Tuning an antibody against a bacterial glutathione S-transferase

The target is a glutathione S-transferase from Micrococcales, or possibly one domain of it: MAHRTDWDEALVTGEYRTSTRGASLDDVGFIHASRREQLPAVARFVHAGDTEELCVLVLDSETIEAAGTDVRLEDGGDGQLFPHVFGPIRPEWVHDVLPAVIGADGELRF

The starting binder is an antibody Fv with a heavy and a light chain: VH: QVQLKESGPGLVAPSQSLSITCTVSGFLSLYYYVNWVRQPPGKGLEWLGMINDGGGTAYNSALKSRLSISKDNSKSQVFLKMNSLHTDDTARYYCARLDYLMKEYWGQGTTLTVSS VL: DIQMTQSPASLSASVGETVTITCRASGNIGSYLAWYQQKQGKSPQLLVYYASDLADGVPSRFSGSGSGTQYSLKINSLQPEDFGSYYCQHHTSDSSTFGGGTKLEIK

The predicted pose of the binder on its target:
Amino acid sequence: MAHRTDWDEALVTGEYRTSTRGASLDDVGFIHASRREQLPAVARFVHAGDTEELCVLVLDSETIEAAGTDVRLEDGGDGQLFPHVFGPIRPEWVHDVLPAVIGADGELRF
Amino acid sequence: QVQLKESGPGLVAPSQSLSITCTVSGFLSLYYYVNWVRQPPGKGLEWLGMINDGGGTAYNSALKSRLSISKDNSKSQVFLKMNSLHTDDTARYYCARLDYLMKEYWGQGTTLTVSS
Amino acid sequence: DIQMTQSPASLSASVGETVTITCRASGNIGSYLAWYQQKQGKSPQLLVYYASDLADGVPSRFSGSGSGTQYSLKINSLQPEDFGSYYCQHHTSDSSTFGGGTKLEIK
């Protein structure tokens, strides 16, 4: 899940370096990602009251790992495993960009 | 088991600064907020501010100029600093941690008295 | 800034009664509303989140409802342990506001 402005910047620079909630790769050491089924709960929490334009960047971990960037499934502290990307995301790894909206009811639609 | 414990000075003179430490054990989730909340004697809850897992902060707009929240992940500690104390800042100060699964844990609170 | 107006400020009721506490937001808060219980001398405890979802371990006699600017907490069949103070809270990724609170006392 990304702000559209951060994605647009990454298309220019060749690197997406934002983790979640404005935290950078340099601050956290990895970029937070989630599986499709994990995204509604995480998005409702992370983007509560967020009015900026959002999108979903669809990635394939095999493509990322083949390019030499490590992807690890790590425990979020609750027994759920979350993908962590240990390096900047290159735009060529993103095979779809889905418009996303958090509705007035707090539900994610994408 | 997740536990939070606030530690602070107890008694401080007006115009001085407050520093309270929230120590978190059993750090469970990667997506969370730690909130600071105070309660003056016999009064309601007042939100002071928060820090998220990535270090992003937000503050009560009425108090923002006097507040700073930071954390040290290596020590599992969150810090509240408040400058230019007034007697009206006398309250019980709580830290609370909310995760994305909507599980929330509160410390027992620590009392701050601001008296000349 | 969102303001939260909670009513009533105090309420007397007997064991076995049903009570309703209300909270009104100054603008649409998208169901980002929580309810807390605080017993005297204790830390607050989360009862309801996202307007209507019960927190773990909260008895089903508690229920939250509402949308937009108006929200309610209903407590069916009051038990002795339900007496105390109740707060609504609006919480987003970058702000939070508590209501003024409701003290629920034995009649």
């Amino acid at each position: 899940m990304a702000h559209r402005t951060d994605w647009d910047e990454a298309l220019v620079t060749g690197e997406y370096r934002t983790s979640t909630r404005g935290a950078s790769l340099d601050d956290v050491g990895f970029i937070h990602a989630s599986r499709r089924e994990q995204l509604p709960a995480v998005a409702r929490f992370v983007h509560a009251g967020d009015t900026e334009e959002l999108c979903v960047l669809v990635l394939d971990s095999e493509t990322i790992e083949a390019a030499g960037t490590d992807v690890r499934l790590e425990d979020g502290g609750d027994g759920q495993l979350f993908p962590h990307v240990f390096g900047p995301i290159r735009p060529e790894w993103v095979h779809d960009v889905l418009p996303a909206v958090i509705g007035a009811d707090g539900e994610l639609r994408f | 088991q997740v536990q939070l414990k606030e530690s602070g000075p107890g008694l401080v003179a007006p115009s001085q600064s407050l520093s309270i430490t929230c120590t978190v054990s059993g750090f469970l989730s990667l997506y969370y907020y730690v909130n600071w909340v105070r309660q003056p004697p016999g009064k309601g809850l007042e939100w002071l501010g928060m820090i998220n897992d990535g270090g992003g902060t937000a503050y009560n707009s009425a108090l923002k100029s006097r507040l700073s929240i930071s954390k040290d992940n290596s020590k599992s500690q969150v810090f509240l600093k408040m400058n230019s104390l007034h007697t009206d800042d006398t309250a019980r100060y709580y830290c609370a941690r909310l995760d994305y699964l909507m599980k929330e844990y509160w410390g027992q609170g620590t009392t701050l008295t601001v008296s000349s | 800034d969102i303001q939260m107006t909670q009513s009533p400020a105090s309420l007397s009721a007997s064991v076995g009664e049903t009570v309703t506490i209300t909270c009104r937001a100054s603008g649409n808060i998208g169901s980002y509303l929580a309810w807390y219980q605080q017993k005297q001398g204790k830390s607050p405890q989360l009862l309801v989140y996202y307007a209507s979802d019960l927190a773990d371990g909260v008895p089903s006699r508690f229920s939250g409802s509402g949308s937009g600017t108006q929200y309610s907490l209903k407590i069916n069949s009051l038990q002795p342990e339900d007496f105390g103070s109740y707060y609504c809270q609006h919480h987003t990724s970058d702000s939070s506001t508590f209501g003024g609170g409701t003290k629920l006392e034995i009649k």

The site centers on the target helix carrying A41, V42, R44, F45 and V46, flanked by H32, F82 and loops around R21, A48 and G76. Heavy Y31 and Y100 lie against the helix, while the light chain meets R44 and A48. Numbering runs sequentially along each chain, and residues not labeled heavy or light are the target's. All structures and outcomes here are model predictions, and real binding could differ. Each mutant is compared with the reference, the best design so far.

What happens with heavy L28P/Y32S and light Y32F, all in CDR1 loops? Predicted binding is unchanged, so the starting design remains the reference. Proline has no amide hydrogen to donate, and heavy 28 loses its backbone hydrogen bonding with G77 and D78. Heavy 32 only grazes F45, before and after. Light F32 stays against A48 but gives up its contacts with R44. Together, these losses seem affordable.

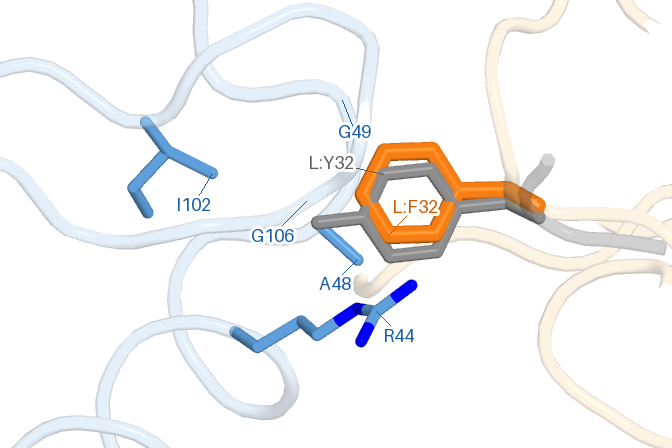
Light Y32F near R44 and A48, with the old side chain gray, the new one orange and target residues blue. These views use one predicted model apiece and draw its polar contacts as dashes; the description keeps to bonds found in a majority of the models.

How about heavy L28Y/Y32M/Y100V? This mutant ranks far worse, and the model cannot place it reliably on the target. Heavy Y100, in CDR-H3, had covered A41, V42, F45 and F82 and hydrogen-bonded to D78 and Q80. Valine has neither the reach nor the hydroxyl for that, making it the likeliest culprit, though three swaps share the result.

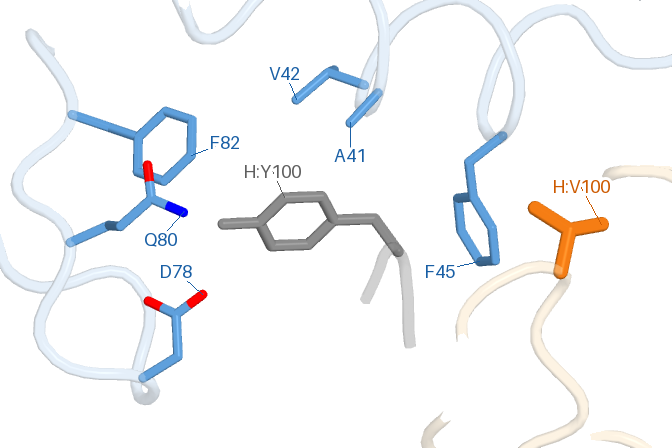
Heavy Y100V, overlaid on the earlier pose, with A41, V42, F45 and F82.

Does heavy Y32W alone make a difference? The ranking holds about level. Tyrosine brushed F45, and the larger tryptophan merely brushes F45 and R21. Heavy L30 picks up packing on F82 and H84, to no evident benefit.

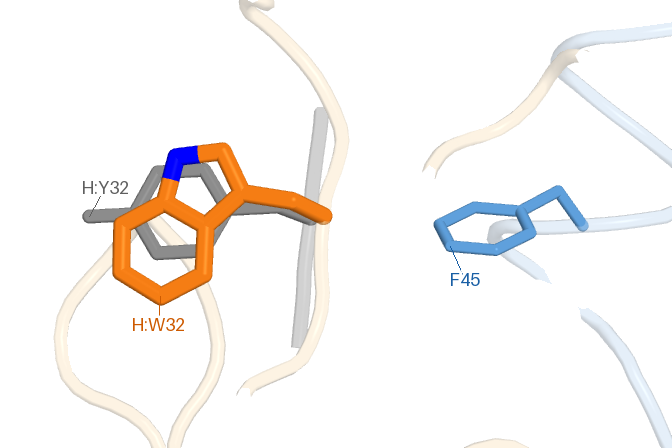
Heavy Y32W beside F45.

And heavy E104D, which shortens an acid in CDR-H3? Again, predicted binding is unchanged. Neither side chain has a lasting contact with the target. Some contacts shift elsewhere, including loss of the hydrogen bond from heavy Y31 to H32, without moving the ranking.

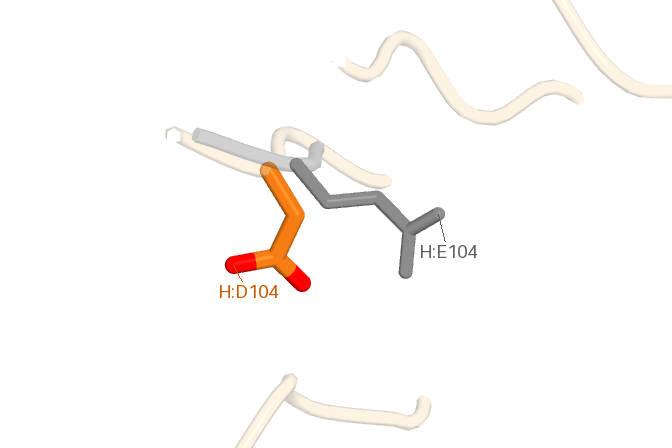
Heavy E104D, with no target residue near enough to draw.

What do heavy L30N and light S93F do together? Predicted binding improves, and this becomes the reference. Heavy L30 had leaned on H32 and G76; asparagine packs against G76 and F82 and hydrogen-bonds to H84. In CDR-L3, light F93 keeps serine's backbone-to-backbone bond with A48 and spreads its ring over R21, G49 and D50. Either the polar link or the broader coverage could account for the gain.

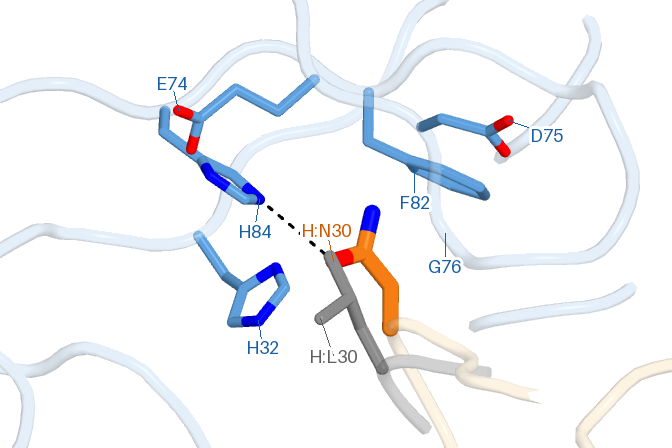
Heavy L30N among H32, G76, F82 and H84.

What does light Y32F do by itself? It ranks about the same. In this background both rings rest on R44 and A48, which suggests that the hydroxyl adds little.

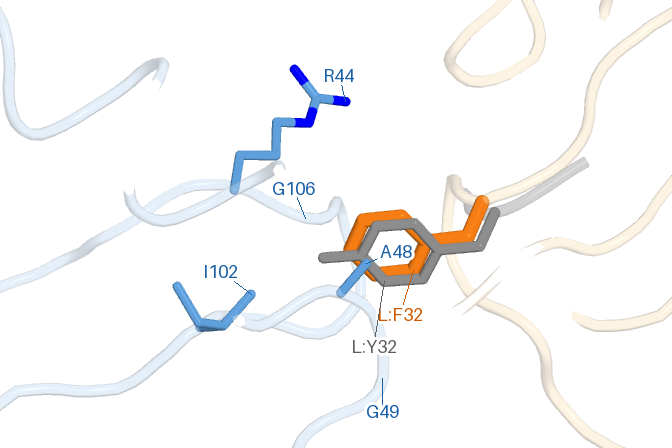
Light Y32F next to R44 and A48.

How does heavy L28Y/Y33W fare? There is no real change in rank. Heavy Y28 settles against G76 and G77, which leucine now only skimmed. Heavy W33 keeps tyrosine's packing on F45 but loses the hydrogen bond to its backbone. The effects may cancel, or both may be small. Tyrosine at heavy 28 is tolerated here, adding to the suspicion on heavy Y100V earlier.

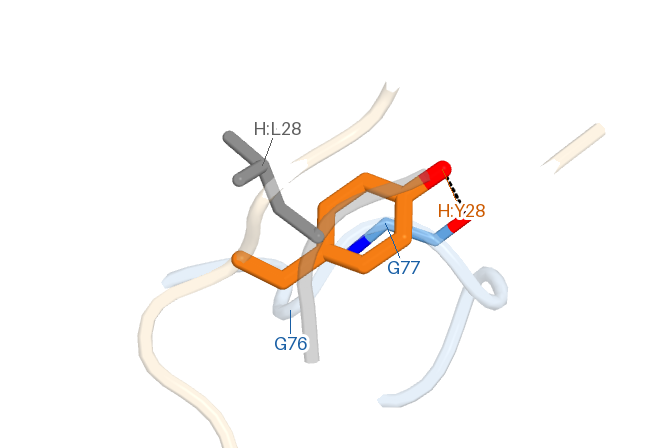
Heavy L28Y by G76 and G77.

What about heavy S29T/D99G? The mutant ranks far worse, with no dependable binding mode. Heavy S29 had only light contact with G76, and heavy D99 with F45, so the contacts do not explain the drop. One possibility is that a flexible glycine unsettles CDR-H3 right beside heavy Y100.

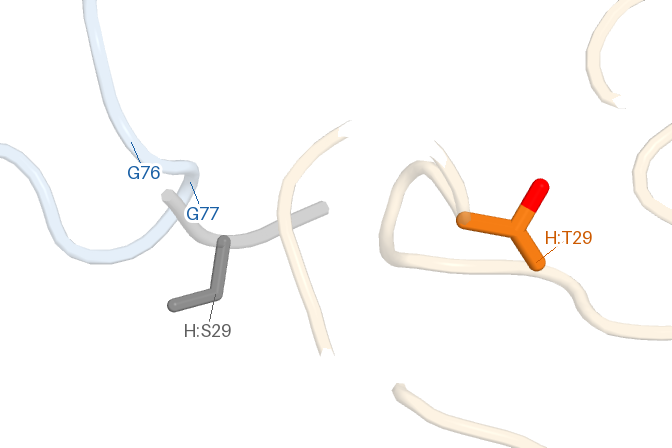
Heavy S29T, superimposed on the earlier pose, near G76 and G77.

What comes of light T92V/F93D in CDR-L3? Predicted binding is reduced. Light V92 packs on A48 and G49 just as threonine did. Light D93 keeps the backbone bond with A48 and forms a salt bridge with R21, but the ring's coverage of R21, G49 and D50 disappears. The heavy chain gains contacts with R21, while heavy N30 leaves F82 and light S31 loses a hydrogen bond to R44. An exposed salt bridge competes with water and may not repay the lost packing.

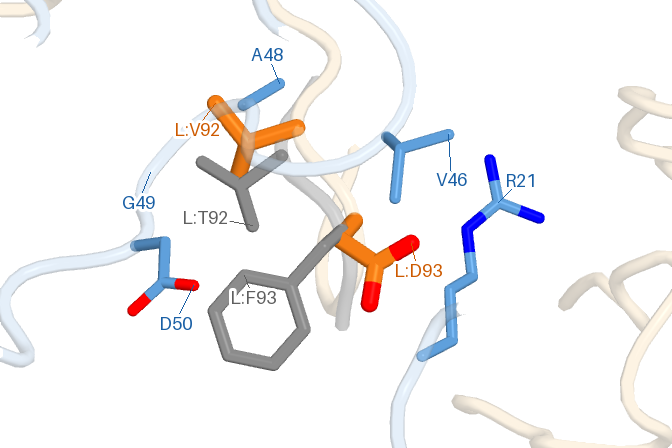
Light T92V/F93D with R21, A48, G49 and D50.

How does the model treat heavy L28I/Y100N? It ranks the mutant far worse and finds no convincing pose. Heavy L28 was at the fringe, whereas heavy Y100 lay across A41, V42, F45 and F82. Small, polar asparagine is a poor match for that greasy surface. As with valine, losing the ring is the probable cause, although neither swap is tested alone.

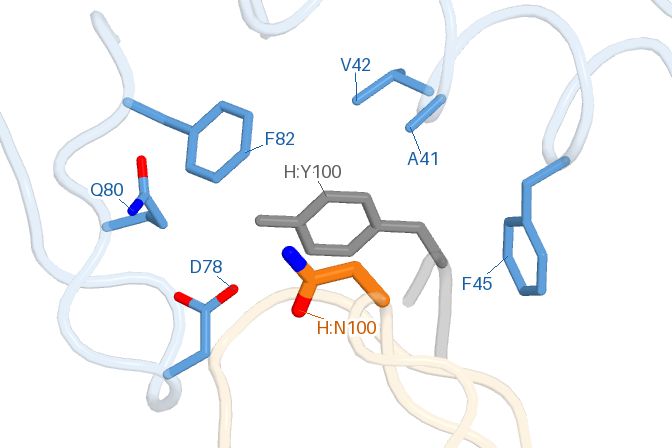
Heavy Y100N, placed on the earlier pose, facing A41, V42, F45 and F82.

What follows from heavy L28M/G54A with light S31P? Predicted binding stays where it was. Heavy M28 drifts out of contact. In CDR-H2, where glycine hardly reached the target, heavy A54 packs on G22 and S24 and makes a backbone bond with A23. Light P31 trades a hydrogen bond to R44 for packing on D105. New salt bridges appear elsewhere, but heavy Y100 slips off A41 and light F93 off R21, so gains and losses may balance.

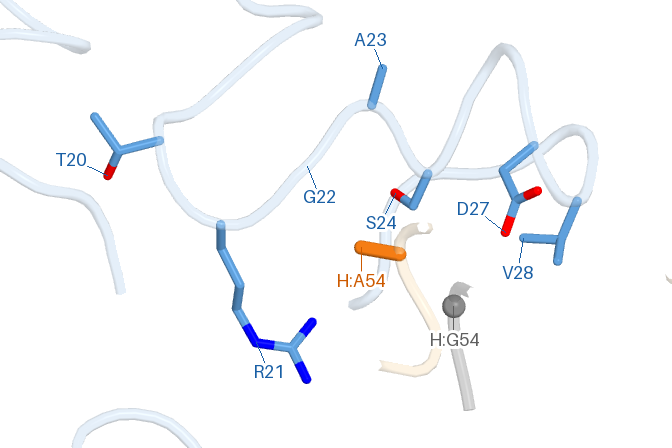
Heavy G54A alongside G22, A23 and S24.

What is the effect of heavy Y31D/D53R? Predicted binding falls sharply, and the pose becomes uncertain. Heavy Y31 had nestled among T20, H32, V42, F45, V46 and F82, with a hydrogen bond to H32. Aspartate would put a charge into this largely hydrophobic pocket while leaving much of it empty. That seems the main cost, though arginine at heavy 53, formerly just skirting T20 and H32, may contribute.

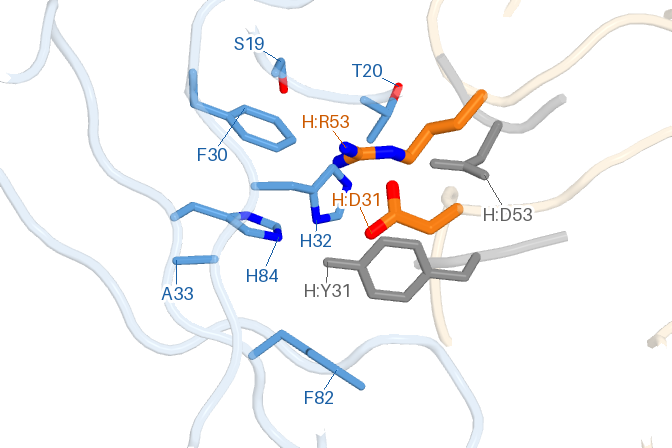
Heavy Y31D/D53R, mapped onto the earlier pose, with T20, H32 and F82.

Where does heavy D99I with light Y32P land? It ranks far below the reference and has no trustworthy pose. Proline removes the light-chain ring that rested on R44 and A48, and it constrains the backbone. Heavy 99, despite scarcely meeting F45, has again lost its aspartate. Either swap could be responsible.

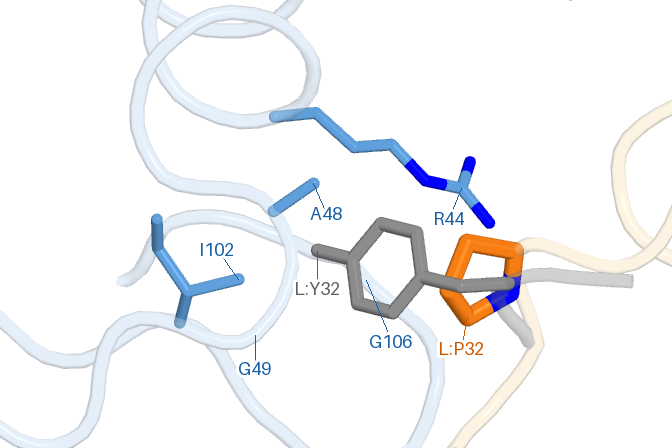
Light Y32P, set on the earlier pose, near R44 and A48.

What about heavy D99R alone? This single swap ranks far worse, leaving the model unsure where the antibody sits. The slight contact with F45 cannot explain it. Since the glycine and isoleucine mutants also drop steeply, the aspartate may help hold CDR-H3 in shape.

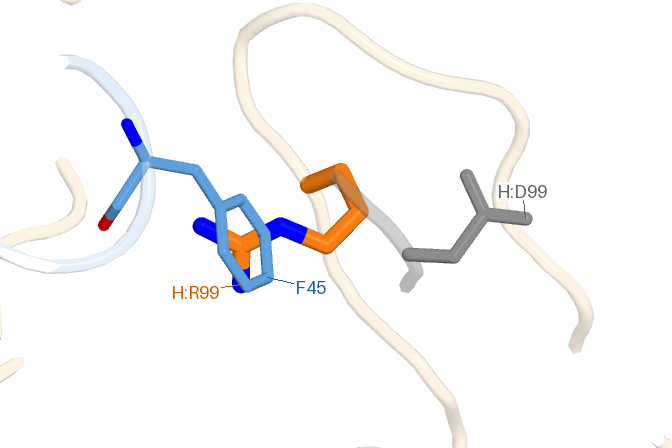
Heavy D99R, laid over the earlier pose, beside F45.

What does heavy G56L do in CDR-H2? It ranks better and takes over as the reference. Glycine made no steady contact, whereas leucine reaches R21, whose long side chain offers a partly nonpolar surface. Heavy N30 also gains a hydrogen bond to H32. The swap is isolated, and the added packing is a plausible reason for its benefit.

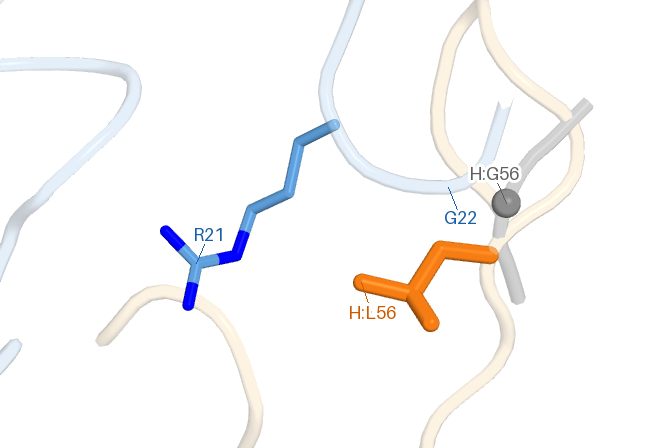
Heavy G56L next to R21 and G22.

What happens when heavy Y33R/N52E/M102Q touches all three heavy CDRs? Predicted binding is improved, and these swaps are carried forward. Heavy R33 still packs on F45 and extends tyrosine's backbone hydrogen bonding from F45 to V46 as well. It brings a positive charge close to R21, but heavy E52 may offset that: it forms a salt bridge with R21, where asparagine had bonded to the backbone. Heavy Q102 mostly gives up methionine's packing on F45. Heavy L56 comes off R21, and the bond from heavy N30 to H32 goes. No one swap can take the credit.

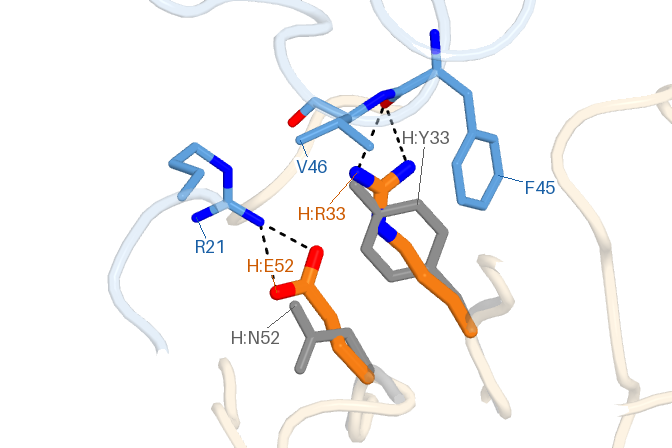
Heavy Y33R/N52E with R21, F45 and V46.

And light Y32E/F93E? Predicted binding is greatly reduced, so the reference stands. Light E32 makes a salt bridge with R44 but loses tyrosine's packing on R44 and A48 and its backbone hydrogen bond. Light E93 pairs with R21 and retains some packing, yet sits close to the like-charged D50. That repulsion and the missing rings probably outweigh the new bridges.

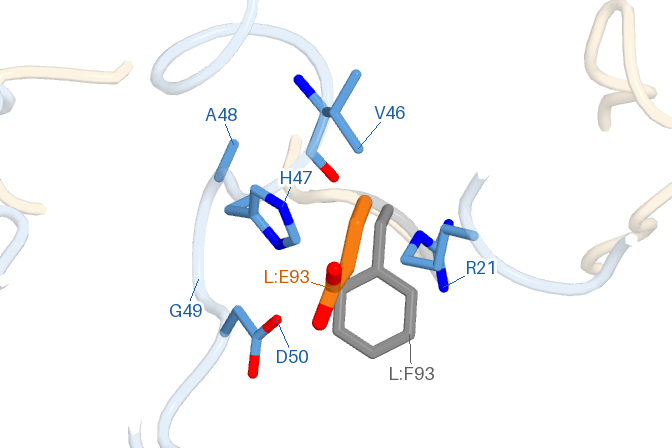
Light F93E among R21, A48 and D50.

The best design overall carries heavy L30N/Y33R/N52E/G56L/M102Q and light S93F. It ranks far better than the start, with a confidently predicted interface in which heavy L56 rests on G22.

Its sequence is: VH: QVQLKESGPGLVAPSQSLSITCTVSGFLSNYYRVNWVRQPPGKGLEWLGMIEDGGLTAYNSALKSRLSISKDNSKSQVFLKMNSLHTDDTARYYCARLDYLQKEYWGQGTTLTVSS VL: DIQMTQSPASLSASVGETVTITCRASGNIGSYLAWYQQKQGKSPQLLVYYASDLADGVPSRFSGSGSGTQYSLKINSLQPEDFGSYYCQHHTFDSSTFGGGTKLEIK

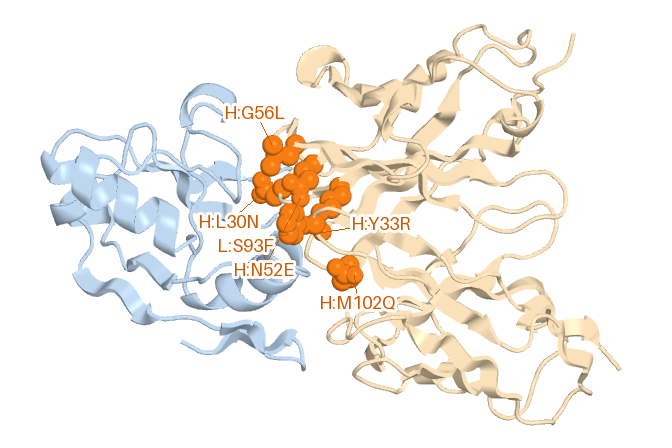
The final complex, with the target pale blue, the binder pale orange and side chains that differ from the start as orange spheres.

The predictions favor large aromatics at heavy 31 and 100, covering the hydrophobic patch around V42, F45 and F82, with heavy L98 also on F45. They favor a ring at light 32 against R44 and A48, either tyrosine or phenylalanine, and phenylalanine at light 93 over R21, G49 and D50. Around this core, leucine at heavy 56 helps, while asparagine at heavy 30 and the combination of heavy R33 and E52 arrive in improved mutants. Heavy 28, 32 and 104 look forgiving. The predictions argue against replacing heavy D99, shrinking the core tyrosines, or trading the light-chain rings for acids, even when a target arginine offers a salt bridge.